Interviewer: A loop histidine on the target, interleukin-7 from Otophysi, sits among lysines and arginines where a 64-residue minibinder meets it.

The target is: MARVQYAVLLLTIAIALLESYGKAKEIKCISQPPCFDLLIVERMTQRLSKDVLGADNDNILLKSKTFGKIRHKKYLHSCVLQKIIEFFEKVLSSDQYIQNNHLDLLSTLDRVRNCTHKVKRCDRLYQEANQQVEFEIAEAEMSAQEVAVFQLQKLNHANQNLNDTTIRATAMDELKALHHYIPGSAFRKTNS

The starting binder is: MEPKVYKFKFDDEIITVTEYPDENIVSASTAGEDEEDADVYTVDENGKLYSEYAGDPVEDAIEI

Structure prediction before any mutation:
Amino acid sequence: MARVQYAVLLLTIAIALLESYGKAKEIKCISQPPCFDLLIVERMTQRLSKDVLGADNDNILLKSKTFGKIRHKKYLHSCVLQKIIEFFEKVLSSDQYIQNNHLDLLSTLDRVRNCTHKVKRCDRLYQEANQQVEFEIAEAEMSAQEVAVFQLQKLNHANQNLNDTTIRATAMDELKALHHYIPGSAFRKTNS
Amino acid sequence: MEPKVYKFKFDDEIITVTEYPDENIVSASTAGEDEEDADVYTVDENGKLYSEYAGDPVEDAIEI
């Protein structure tokens, strides 16, 4: 079903442009196999959580419900996910025990980063996260843009405080849920 | 034949999916982004809004 829908979608993009008043930007949607197996990420992070003590304190990653506002927004999600992966790579690579006992998780994150869609213009979003001091809006009232900025702000704060053992313990605990933030089936092969 | 139009509300956004009888088609929309960064949605076999980027249903979307 999805393959037939993709082929028909490509043909109809031209028709939709002819029938609409505005010239909406349309993309060619081609079904692609995933670049990695998301179950591998889940299994590796679950193995780590059994081996290393985390702390269920503050949230560095927004709750799945809040993060869901950007999960399906390719531009926002891709920019934020890049920073999520960079943060966890930094946390894990600075830990000697992890390098000795969970090196496969580090290599898996590197693969996810390489499979992540690369947005050309994340700089504006990153600059907004650096300039905006704090939100006074409840998370439930945030727009998708505001959720993305808020997630980046939490990552910036955690990254600036990695010498805090509470921050590091929280990061280790949240790794077990990392697969919820990665859209494994959305990655595109550029050469087949 | 008349296309079937679905409308979903997700947060403060309304997402419209147009399905043609001879084609299972979806309009893509962008917020002024490059074409390759555009969001593309379909309606899956269970009637749920499906994100092609995420590769899963948009569970919080509500058909209106």

What are we judging from?

Designer: Every structure and binding outcome here is computed, and nothing is measured. That histidine is the target's His72.

Interviewer: Binder Asn24 has no lasting target contact. Can I order Asn24Ser without worrying about losing binding?

Designer: Predicted binding holds steady. Serine finds no partner either, though the binder shifts. The start remains our working design.

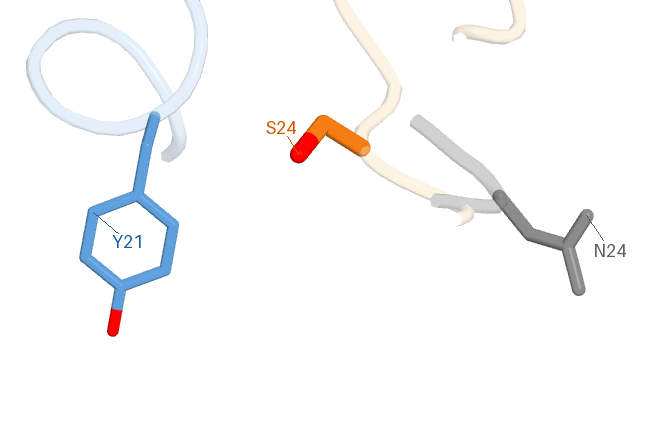
Asn24Ser near target Tyr21, with the old side chain gray, the new one orange and the target blue. In every panel, a dashed line is a polar contact in that particular model; the text follows the consensus of the predictions, so the two can differ.

Interviewer: Binder Glu23 has no stable partner, while Glu52 rests on target Cys29 and Val58 on target His72. Would Glu23Ser, Glu52Tyr and Val58Leu together hurt?

Designer: No, they're predicted to help, and all are carried forward. Ser23 meets target Glu26, while Tyr52 and Leu58 keep the old partners. Larger nonpolar surfaces may fit better, but no single swap can take the credit.

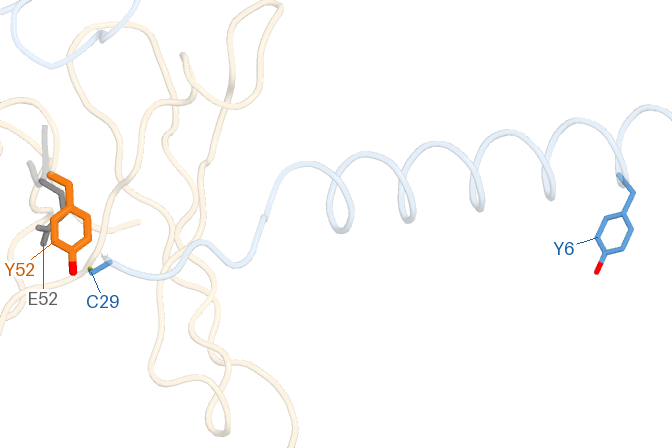
Glu52Tyr with target Tyr6 and Cys29.

Interviewer: Binder Asp34 grazes target Lys120. Is Asp34Glu worse than the working design?

Designer: No, it's computed to be equivalent, so Asp34 stays. The longer acid makes no lasting contact, and there was probably little to lose.

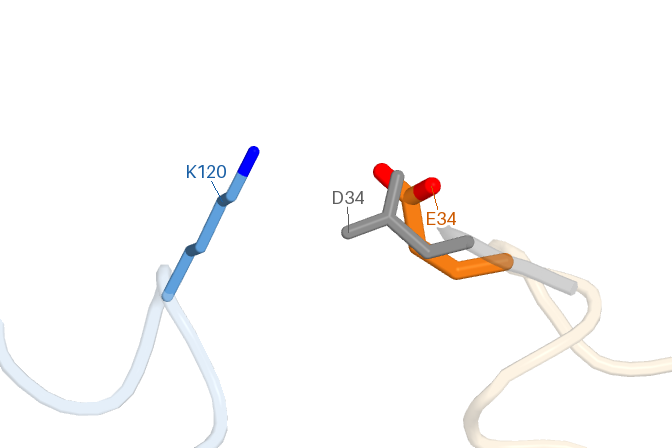
Asp34Glu with target Lys120.

Interviewer: Binder Tyr41 hydrogen-bonds to target His72. Does Tyr41Asn tighten or loosen the modelled complex?

Designer: It loosens the modelled complex. Asparagine seems too short to keep that bond, and binder Tyr53 and Ala54 lose contacts too. Tyr41 stays.

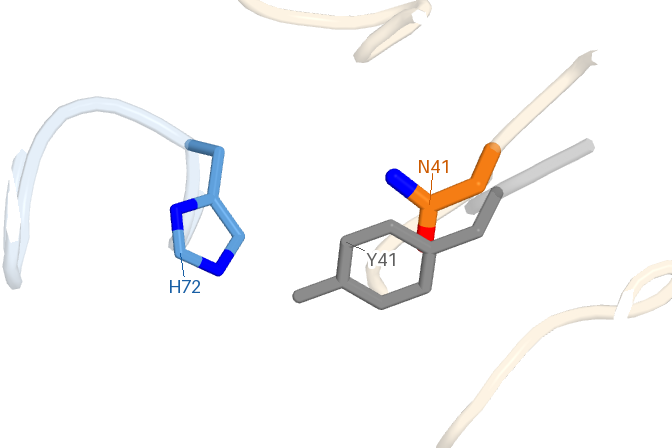
Tyr41Asn with target His72.

Interviewer: Binder Ser51 brushes target His72, and Tyr52 touches target Cys29. Binder Tyr53 nestles against target residues including Lys74 and Pro183, hydrogen-bonding to His77, Ser78 and Ser185. Does combining Ser51Thr, Tyr52Glu and Tyr53Trp outperform the working design?

Designer: No, it's predicted to underperform and is dropped. Tryptophan makes broad contact but loses the Ser78 and Ser185 bonds, while Thr51 and Glu52 only skim the target. The bulkier ring may fit poorly, though this round doesn't isolate it.

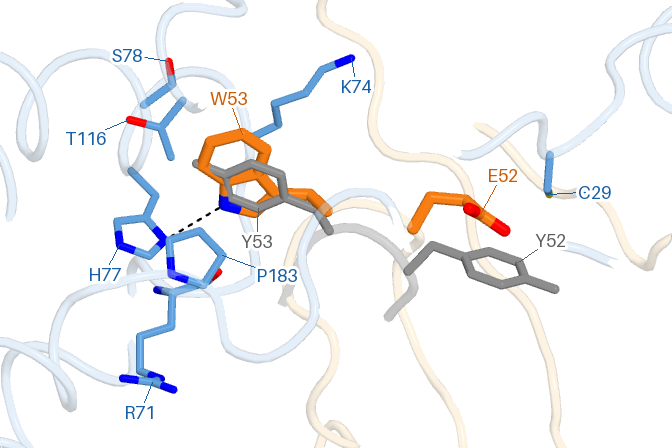
Tyr53Trp and Tyr52Glu with target residues including Cys29, Lys74, His77 and Ser78.

Interviewer: Binder Glu36 hydrogen-bonds through its backbone to target Lys74. Can I order Glu36Gly without losing binding?

Designer: No, predicted binding drops, so Glu36 stays. That bond survives, but binder Asp37 loses its bond to target His117. Glycine may slacken the loop, and it removes an acid near a basic surface.

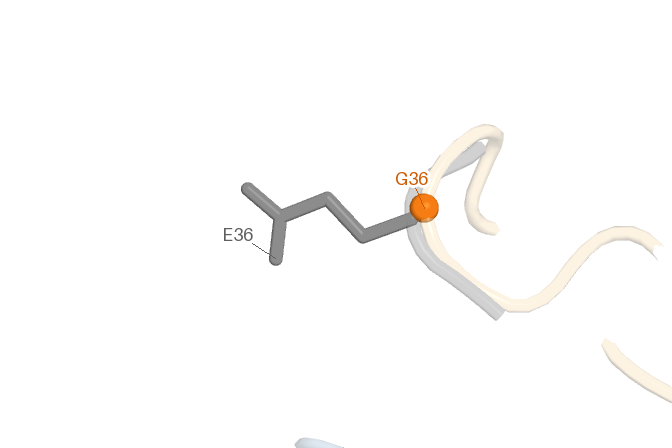
Glu36Gly, with no target residue close enough to draw.

Interviewer: Binder Phe10 leans on target His72. Would Phe10Tyr hurt?

Designer: No real effect is predicted, and Phe10 stays. Tyrosine keeps that contact and hydrogen-bonds to the backbone of target Gly68, perhaps merely replacing a bond to water.

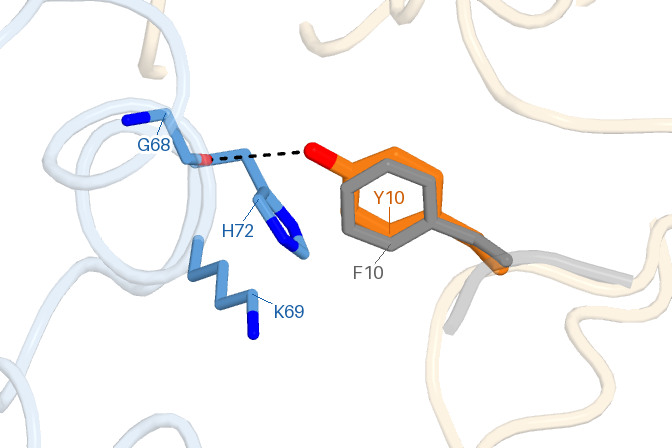
Phe10Tyr with target Gly68, Lys69 and His72.

Interviewer: Binder Thr18 touches target Ala24. Is Thr18Val worse?

Designer: No, it's modelled as equivalent, so Thr18 stays. That contact goes, while binder Glu33 gains a salt bridge to target Arg124, possibly compensating.

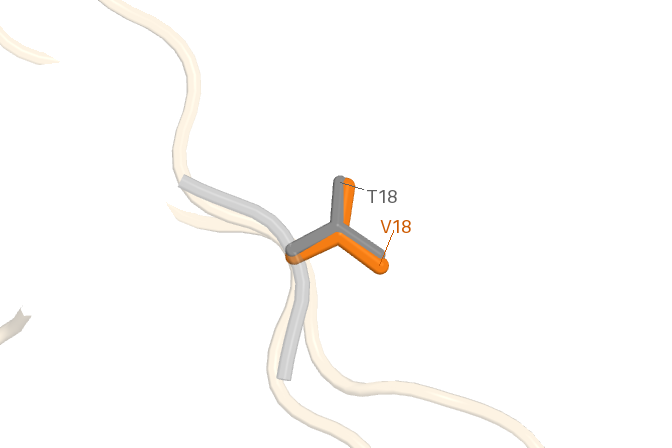
Thr18Val, with no target residue within drawing range.

Interviewer: Binder Ser23 sits against target Glu26. Does Ser23Gly tighten or loosen the modelled complex?

Designer: It tightens the modelled complex and joins the working design. Glycine has no steady partner, but the binder resettles. Its Phe10 and Asp11 now engage target Lys73, Asp11 through a salt bridge, while its Glu36, Asp37 and Asp39 give up contacts. The benefit is probably indirect, through backbone freedom.

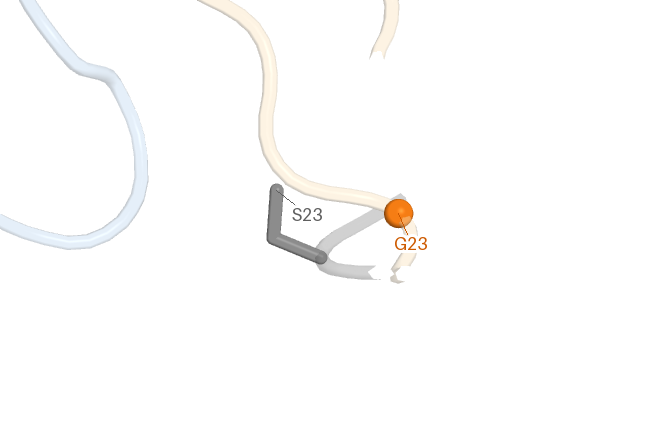
Ser23Gly, with no target residue near enough to show.

Interviewer: Binder Gly32 just reaches target Lys23. Is it correct that Gly32Glu outperforms the working design?

Designer: Yes, it does in the prediction, and it's kept. Glu32 lies against target Tyr75, and binder Glu33 gains a salt bridge to target Arg124, although some contacts elsewhere disappear. Added packing and negative charge plausibly suit this basic patch.

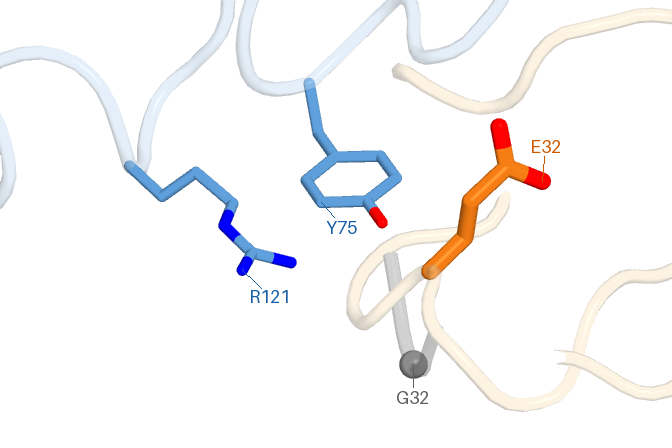
Gly32Glu with target Tyr75 and Arg121.

Interviewer: Binder Asn24 now grazes target Lys23. Can I order Asn24Ser on this background without losing binding?

Designer: Yes, binding is expected to hold steady. Serine has no lasting contact, suggesting that light touch matters little. Asn24 stays.

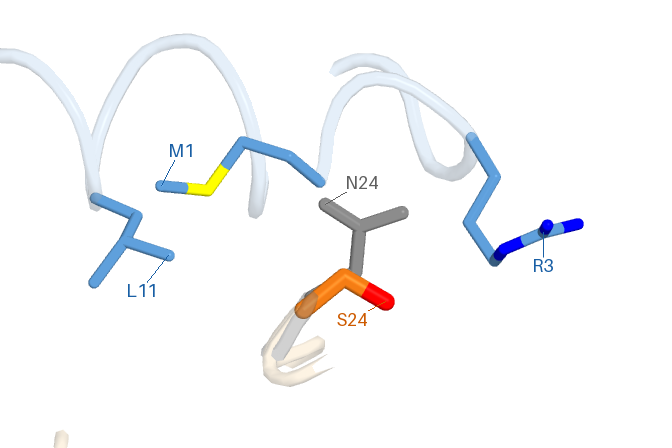
Asn24Ser with target Met1, Arg3 and Leu11.

Interviewer: Binder Ala54 tucks against target His72 and shares a backbone hydrogen bond with target Gly184. Would Ala54Ser hurt?

Designer: Yes, it's predicted to hurt badly, so Ala54 stays. Serine still touches His72, but its backbone bonds to target Ser185 instead, and the binder's Phe10 and Asp11 lose interactions with target Lys73. A hydroxyl may be hard to accommodate here without moving the binder.

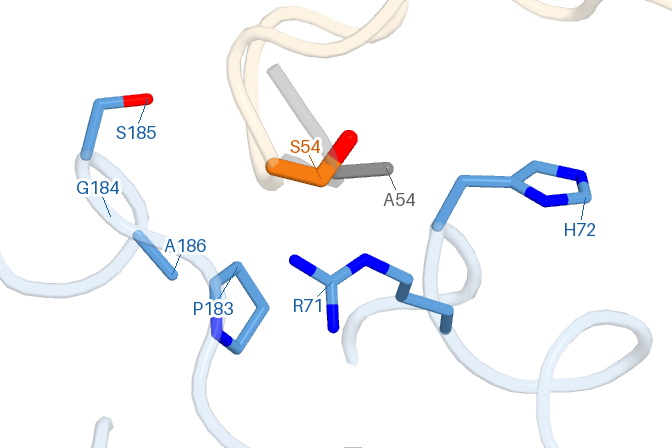
Ala54Ser with target residues including His72, Gly184 and Ser185.

Interviewer: Binder Asp56 forms a salt bridge with target Arg71 and a hydrogen bond with target His72. Is Asp56His worse?

Designer: Yes, it's computed to be far worse, and Asp56 stays. The binder can't be placed reliably, so new contacts are unknown. Losing the negative partner for Arg71 is a likely cause.

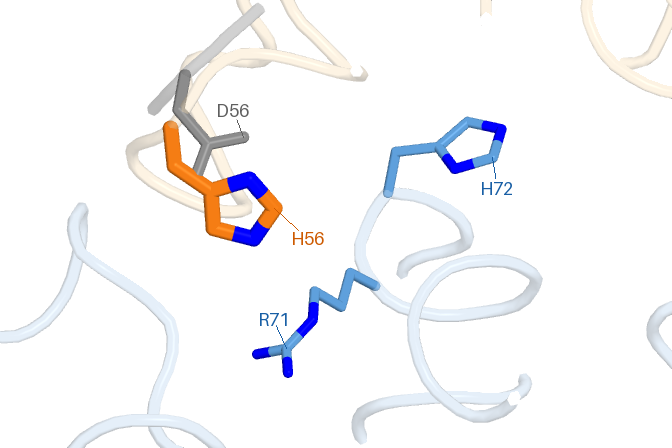
Asp56His with target Arg71 and His72.

Interviewer: Binder Ser27 has no stable contact. Binder Ala31 touches target Tyr75 and bonds through its backbone to target Arg121, while binder Tyr52 rests on target Ile30. Do Ser27Val, Ala31Glu and Tyr52Glu together tighten or loosen the modelled complex?

Designer: They greatly loosen the modelled complex and are dropped. Val27 meets target Lys25 and Ile27, Glu31's backbone bonds to target Lys23, and Glu52 pairs with target Arg188. These may not repay the lost packing on Tyr75 and Ile30, but the blame can't be divided.

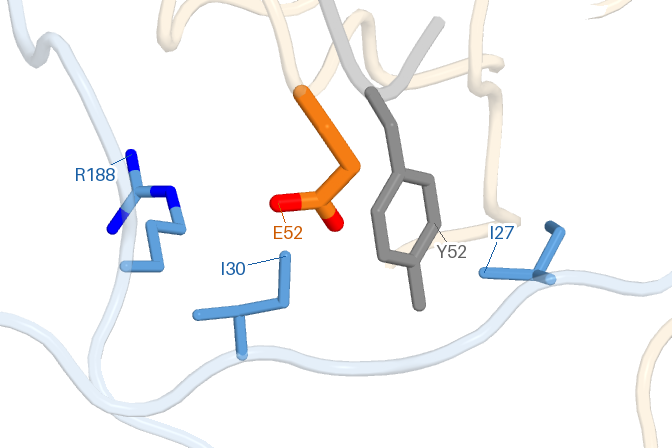
Tyr52Glu with target Ile27, Ile30 and Arg188.

Interviewer: Binder Ser51 skims target His72 and Leu58 presses on it, while binder Tyr53 sits among target Lys74, His77, Ser78 and Pro183. Does combining Ser51His, Tyr53His and Leu58Asn outperform the working design?

Designer: No, it's predicted to do far worse and is dropped. No trustworthy arrangement emerges, so contacts can't explain it. Losing tyrosine's reach and leucine's nonpolar surface could both contribute.

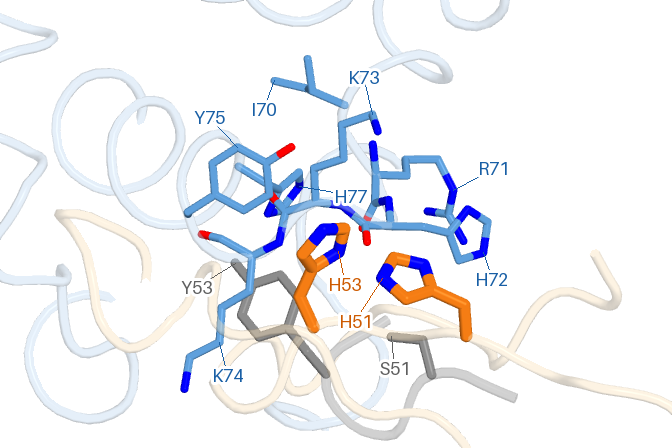
Tyr53His and Ser51His overlaid on the earlier pose, with target residues including His72, Lys74 and His77.

Interviewer: Which design comes out best?

Designer: The one carrying Glu23Gly, Gly32Glu, Glu52Tyr and Val58Leu. It's predicted to bind far better than the start, with a confidently modelled interface.

Its sequence is: MEPKVYKFKFDDEIITVTEYPDGNIVSASTAEEDEEDADVYTVDENGKLYSYYAGDPLEDAIEI

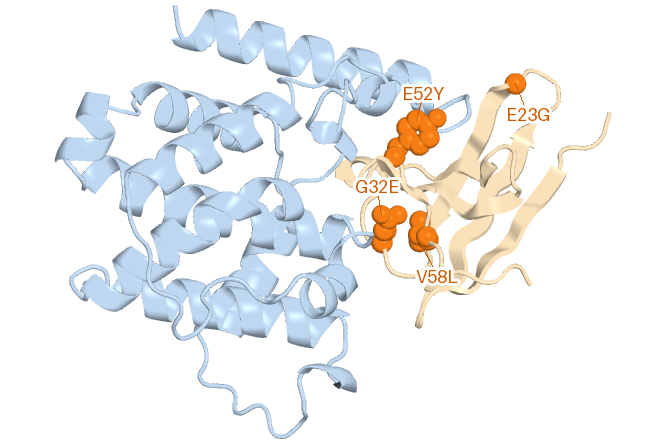
The final complex, with the target pale blue, the binder pale orange and side chains that differ from the start as orange spheres.

Interviewer: So what does this target want from a binder?

Designer: The predictions favor nonpolar side chains around target His72, supplied by binder Phe10, Ala54 and Leu58, with position 54 kept small. They favor tyrosine at binder 41 and, on evidence from combined swaps, at 52 and 53, where Tyr53 both packs and hydrogen-bonds.

They also favor acids facing the target's bases: binder Asp56 for Arg71, Asp11 and Glu13 for Lys73, Glu33 for Arg121 and Arg124, and Glu36 for Lys120. Binder Glu32 covers target Tyr75, and glycine at binder 23 seems to help indirectly.

In the binder, the predictions argue against serine at 54, histidine at 56 and glycine at 36, and an extra hydrogen bond doesn't necessarily improve predicted binding.